# Shaping a minibinder against a thioesterase

The target is a thioesterase, an enzyme that hydrolyzes thioester bonds. Its site combines an exposed strand edge, a neighboring helix and a loop.

Target sequence: MNKKSIKATHKTRDQFSFFLKIQTRWADNDLYGHVNNVTYYSYFDTAANSFLIQHVGFDIHHSPIIGLVVDSACCFFQELSFPEIIEVGVAISKIGNSSLTYELAIFKEKHHQPSAQGHFVHVFVDRTTRKSTTIPENMREILNKYML

Starting binder, 65 residues: GRRPPVTITVSPNEKSFSVDFGSDDADEAYRAVLDELDRLEAEPDSPEVRHKRAILRYFARRLRQ

Co-folded model of the target and the binder:
Amino acid sequence: MNKKSIKATHKTRDQFSFFLKIQTRWADNDLYGHVNNVTYYSYFDTAANSFLIQHVGFDIHHSPIIGLVVDSACCFFQELSFPEIIEVGVAISKIGNSSLTYELAIFKEKHHQPSAQGHFVHVFVDRTTRKSTTIPENMREILNKYML
Amino acid sequence: GRRPPVTITVSPNEKSFSVDFGSDDADEAYRAVLDELDRLEAEPDSPEVRHKRAILRYFARRLRQ
């Protein structure tokens, strides 16, 4: 994986099967009237974790393992602004022994082309020791269903 | 062990930004982010430095938890 290079090959809405709808907030806008670039990462973060909760059945309170972000990238194509409603598409591009790579894209309502896209890499770790741990087989089976 | 470097890439022409914490160990990643924040405080102020610090602060909070 080339972690230092972001190639802007546009993902389209039809490449994703999971979407999280997010209402942008007034506080998301910077002084220039657009969503601050750092906030895009929080949208990715929220969508990836929502996917784990809703489709993998991840119990954020009791799971003995947690996913920690160790790599991320975002390519910005179009500005976003409050009060737009966005949809964040989530798909899986790689399942390693302890790691999971999400492909993520942000779409404005009814738009086929993304306003931004990028990736997150989670490493799953033991909640107590914080050392990396193998992705459980039942979780891996579910994740395979969402591979690009 | 040796602490891996934190990598932050900004491409103004592509409006892209990437962050690699250089470790799949959460404690090492967190400390690497903190070290990079300290290094950036010594850099001359610029929009790029401010952007890097903002993103690293965001991820530092996520890694601490």
């Amino acid at each position: 994986m080339n972690k230092k290079s972001i190639k802007a090959t546009h993902k389209t809405r039809d490449q994703f099967s999971f979407f999280l709808k997010i209402q942008t907030r007034w506080a998301d806008n910077d002084l220039y009237g657009h969503v601050n670039n750092v906030t895009y990462y929080s949208y990715f973060d929220t969508a990836a974790n929502s996917f784990l909760i809703q489709h993998v059945g991840f119990d954020i309170h009791h799971s003995p393992i947690i996913g920690l972000v160790v790599d991320s990238a975002c390519c910005f194509f179009q500005e976003l602004s409050f009060p737009e409603i966005i949809e964040v598409g989530v798909a899986i591009s790689k399942i390693g022994n302890s790691s999971l790579t999400y492909e993520l894209a942000i779409f404005k309502e009814k738009h086929h082309q993304p306003s931004a896209q990028g990736h997150f890499v989670h490493v799953f770790v033991d909640r107590t020791t914080r050392k990396s741990t193998t992705i459980p087989e039942n979780m891996r089976e579910i994740l395979n269903k969402y591979m690009l | 062990g040796r602490r891996p470097p934190v990598t932050i890439t900004v491409s103004p022409n592509e409006k892209s930004f990437s962050v690699d914490f250089g470790s799949d160990d959460a404690d090492e990643a967190y400390r690497a982010v903190l070290d990079e924040l300290d290094r950036l405080e010594a850099e001359p102020d610029s929009p790029e430095v401010r952007h890097k610090r903002a993103i690293l602060r965001y991820f530092a909070r996520r890694l601490r938890q």

Every structure and outcome described here is computed rather than measured.

The binder's second strand initially pairs with target V70 through F76, its second helix lies against target Y41, and its first helix meets target L68 and R130. Each mutant is made from and compared with the reference, the best design so far.

## 1. Y58N

Binder Y58, in the second helix, rests against target V38, Y41, S42 and D45 and hydrogen-bonds to D45. What is your call on Y58N: keep, cut, or indifferent?

Prediction: Cut; binding worsens. The mutant cannot be placed reliably, so its contacts are unknown. Asparagine is probably too small to cover this helix face.

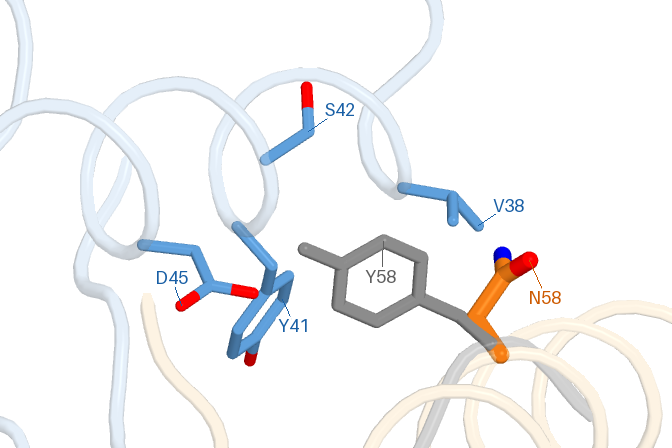
Y58N laid onto the reference pose, with the old side chain gray, the new one orange and target V38, Y41, S42 and D45 blue. In every panel, a dashed line is a polar contact in that particular model; the description keeps to bonds found in a majority of the models.

## 2. D20S

Binder D20, in the pairing strand, sits near target D71. Does D20S raise, lower, or preserve binding?

Prediction: Raises it. Serine hydrogen-bonds to D71, likely turning repulsion between two acids into attraction. D20S joins the reference.

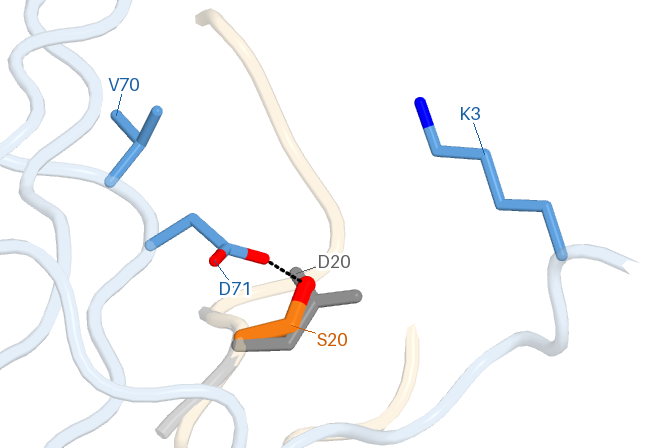
D20S beside target K3, V70 and D71.

## 3. I55L

Binder I55, in the second helix, leans on target Y41. True or false: I55L would impair recognition?

Prediction: True, recognition would be impaired. Leucine still meets Y41, but binder F17 loses packing against target Y41 and C74. The different branching may disturb that neighbor.

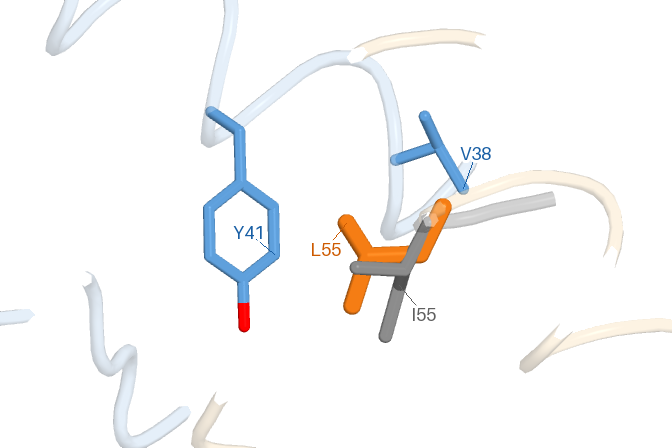
I55L beside target V38 and Y41.

## 4. K15R

Binder K15, in a loop, shares a backbone hydrogen bond with target F76. Does K15R weaken or strengthen binding?

Prediction: Neither; it is about steady, and K15 stays. Arginine adds a hydrogen bond to the F76 backbone, but the unchanged main-chain pairing probably matters more.

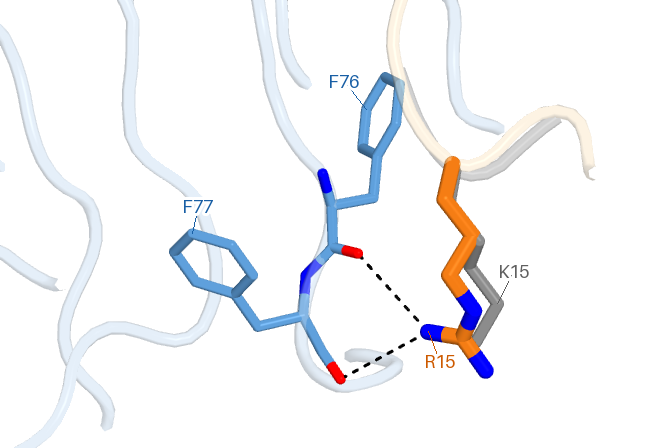
K15R beside target F76 and F77.

## 5. H51T

Binder H51, in the second helix, touches target N37 and hydrogen-bonds to target Y41. Keep, cut, or indifferent on H51T?

Prediction: Indifferent; binding is essentially flat, and H51 stays. Threonine makes no lasting target contact, suggesting that the histidine's contacts contribute little.

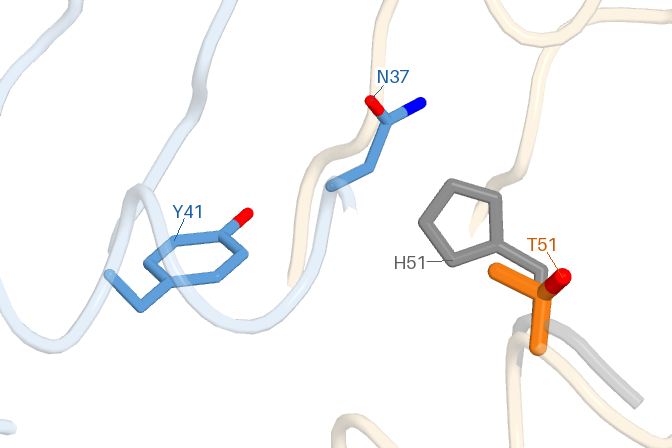
H51T beside target N37 and Y41.

## 6. L63Y

Binder L63, late in the second helix, makes a backbone hydrogen bond to target R130. Does L63Y raise, lower, or preserve binding?

Prediction: Preserves it, and L63 stays. Tyrosine reaches target L68 and hydrogen-bonds to the V69 backbone, while binder F59 loses target F120. These changes may cancel.

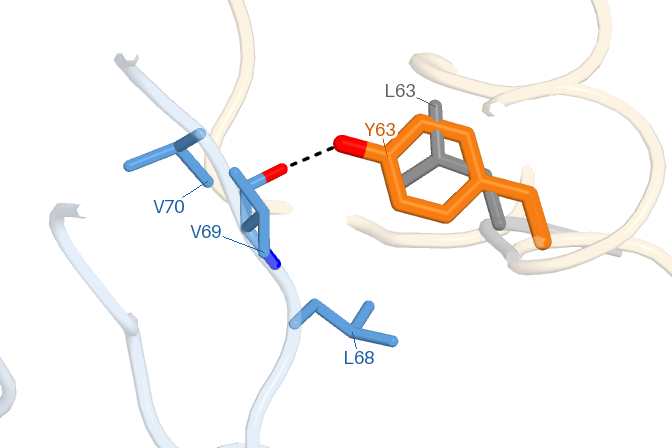
L63Y beside target L68, V69 and V70.

## 7. F17L

Binder F17, in the pairing strand, nestles among target Y41, S72, A73, C74 and F76, its backbone bonded to C74. True or false: F17L would impair recognition?

Prediction: True, and severely. No dependable bound arrangement emerges. Branched leucine may fit poorly where the flat ring lies, though there are no contacts to confirm this.

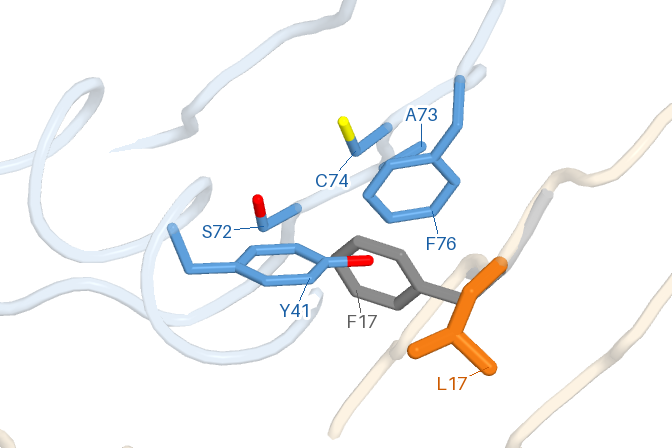
F17L beside target Y41, S72, A73, C74 and F76.

## 8. A26E

Binder A26, in the first helix, sits against target L68 and R130. Does A26E weaken or strengthen binding?

Prediction: Weakens. Glutamate forms a salt bridge with R130, but binder F21, F59 and L63 lose contacts with target V69, F120 and R130, respectively. Accommodating the longer side chain may cost more than the charge pair returns.

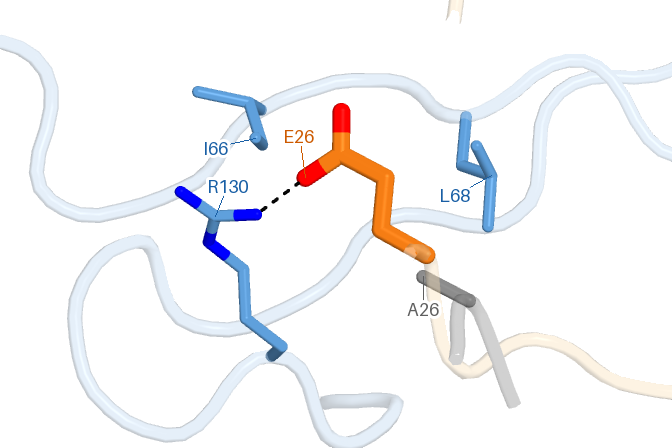
A26E beside target I66, L68 and R130.

## 9. F17N

Binder F17 lies between target Y41 and the strand from S72 to F76. What is your call on F17N: keep, cut, or indifferent?

Prediction: Indifferent; binding is about flat, and F17 stays. Asparagine keeps the backbone pairing, touches Y41 and F76, and hydrogen-bonds to Y41. That bond, which a leucine side chain cannot make, may compensate for the missing ring.

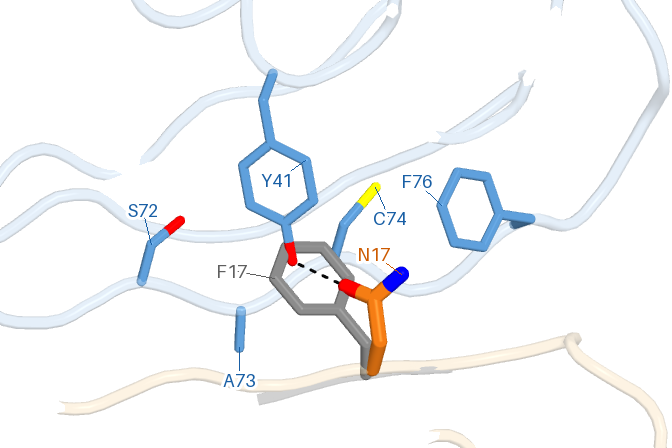
F17N beside target Y41, S72, A73, C74 and F76.

## 10. D24L

Binder D24, in the loop after the pairing strand, contacts target V123. Does D24L raise, lower, or preserve binding?

Prediction: Lowers it. Leucine only grazes target V70 and V123, and binder F17 loses packing on target C74. The hydrophobic side chain probably gains little burial, and aspartate may better support the loop's shape.

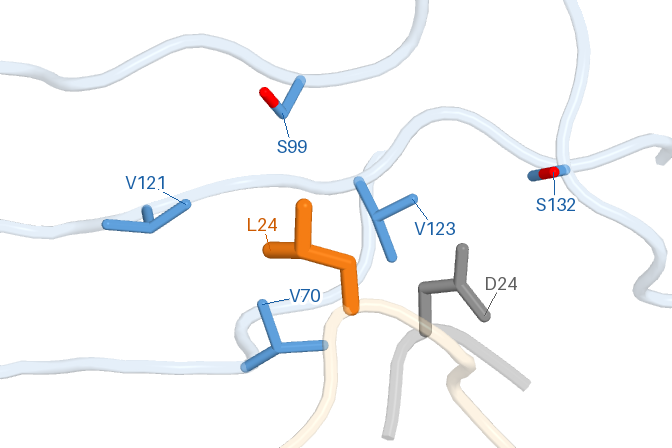
D24L beside target V70, S99, V121, V123 and S132.

## 11. Y58T

Binder Y58 covers target V38, Y41 and S42 and hydrogen-bonds to D45. True or false: Y58T would impair recognition?

Prediction: True, recognition would be impaired. Threonine reaches only Y41. As with asparagine, a short side chain seems unable to span the target helix.

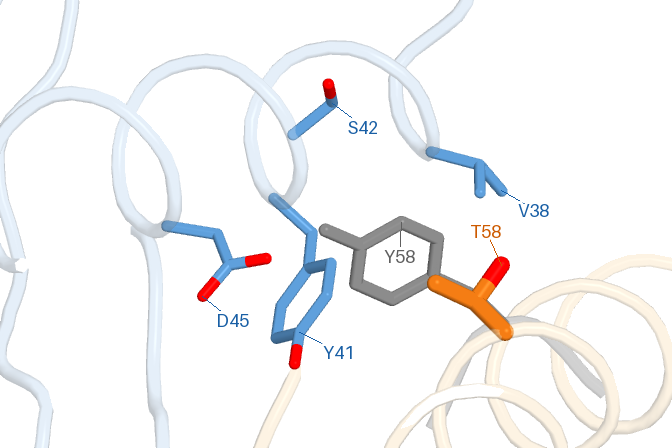
Y58T beside target V38, Y41, S42 and D45.

## 12. A29Q

Binder A29, in the first helix, has no consistent contact with the target. Does A29Q weaken or strengthen binding?

Prediction: Strengthens, by a large margin. Glutamine lies against target L68 and hydrogen-bonds to the V69 backbone. Its long, amide-tipped side chain likely satisfies an exposed part of the strand edge, outweighing losses that include binder D25's salt bridge to target K131. A29Q joins D20S in the reference.

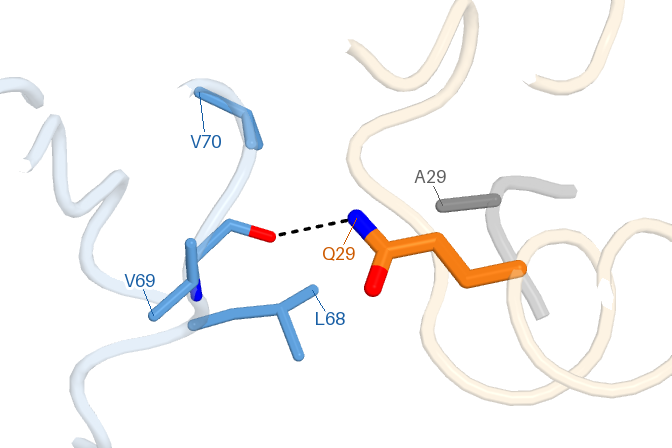
A29Q beside target L68, V69 and V70.

## 13. E14I/S18V/F21I/Q65E

In the binder's loops, E14 makes a backbone hydrogen bond to target N37, and Q65 brushes target R130. In its strand, S18 touches target A73, and F21 packs and pairs with target V70. Keep, cut, or indifferent on E14I/S18V/F21I/Q65E?

Prediction: Cut; binding worsens greatly. The binder's placement becomes uncertain, so contacts offer no explanation, and no single replacement can be blamed.

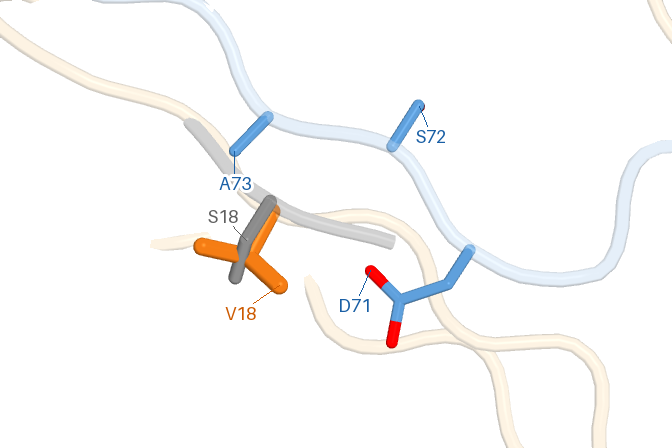
S18V beside target D71, S72 and A73.

## 14. K15W/V19N/D27E/Q65V

Binder K15 and V19 pair with the backbones of target F76 and S72. Binder D27, in the first helix, forms a salt bridge with target R130, which the terminal Q65 grazes. Does K15W/V19N/D27E/Q65V raise, lower, or preserve binding?

Prediction: Lowers it sharply. The strand slips by two residues, pairing binder W15 with target C74 and binder N19 with target V70. Binder E27 touches R130 without the salt bridge, and V65 only grazes it. Tryptophan occupies binder F17's former place and may drive the slip, but its effect is not isolated.

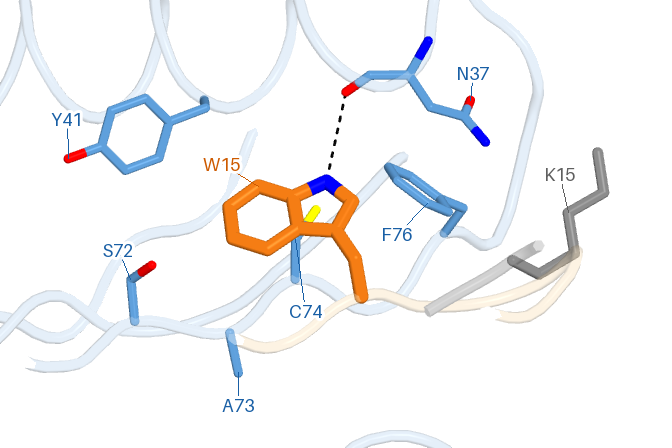
K15W, with the old binder laid onto the new pose, beside target N37, Y41, S72, A73, C74 and F76.

## 15. S16Y/F17M/A54G/Y58F

In the binder's strand, S16 touches target C75, and F17 meets target Y41, C74 and F76. In its second helix, A54 skims target V38, while Y58 covers target V38, Y41 and S42 and hydrogen-bonds to D45. True or false: S16Y/F17M/A54G/Y58F would impair recognition?

Prediction: False; recognition would improve, and all four replacements join the reference. Binder Y16 spreads across target A73 and C75, while M17 keeps the backbone pairing and touches target Y41 and F76. Binder G54 still skims V38, and F58 rests on target Y41, S42 and D45 without the hydrogen bond. Broader strand packing may help, but no replacement can take individual credit.

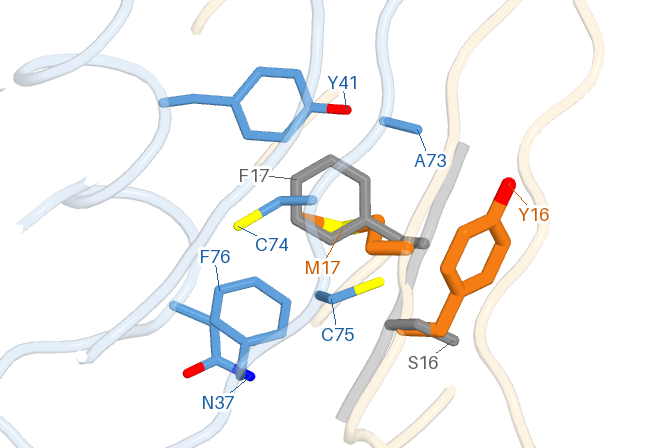
F17M and S16Y beside target N37, Y41, A73, C74, C75 and F76.

## 16. H51Q

Binder H51 now rests against target N37. Does H51Q weaken or strengthen binding?

Prediction: Neither; it is about steady, and H51 stays. Glutamine only brushes target N37 and V38, again suggesting a peripheral position.

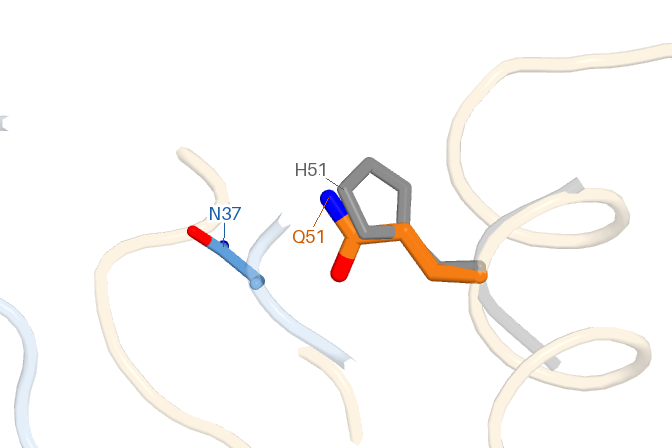
H51Q beside target N37.

## What this target wants from a binder

The best design carries S16Y/F17M/D20S/A29Q/A54G/Y58F. It is predicted to bind far better than the start, with a confidently modelled interface.

Final sequence: GRRPPVTITVSPNEKYMSVSFGSDDADEQYRAVLDELDRLEAEPDSPEVRHKRGILRFFARRLRQ

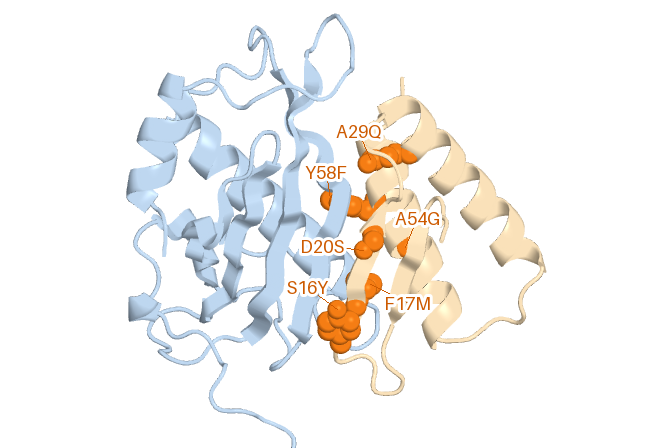
The final complex, with the target pale blue, the binder pale orange and side chains that differ from the start as orange spheres.

The predictions favor a binder strand whose positions 15, 17, 19 and 21 pair with target F76, C74, S72 and V70. They prefer serine to an acid at binder position 20, opposite target D71. The largest predicted gain comes from glutamine at binder position 29, reaching target L68 and the V69 backbone.

Around target Y41, they favor an aromatic ring at binder position 58 and isoleucine over leucine at 55. Binder position 17 seems to need a particular fit more than hydrophobicity: phenylalanine and asparagine serve about equally, while methionine is supported only in combination, as is tyrosine at 16. The best design also retains binder F59 against target Y41 and V69, and salt bridges from binder D27 and R62 to target R130 and D45, though none is tested alone. Binder position 51 appears tolerant.

The predictions disfavor short polar side chains at binder position 58, leucine at 17 or 24, glutamate at 26, and combinations that pull the strand out of register.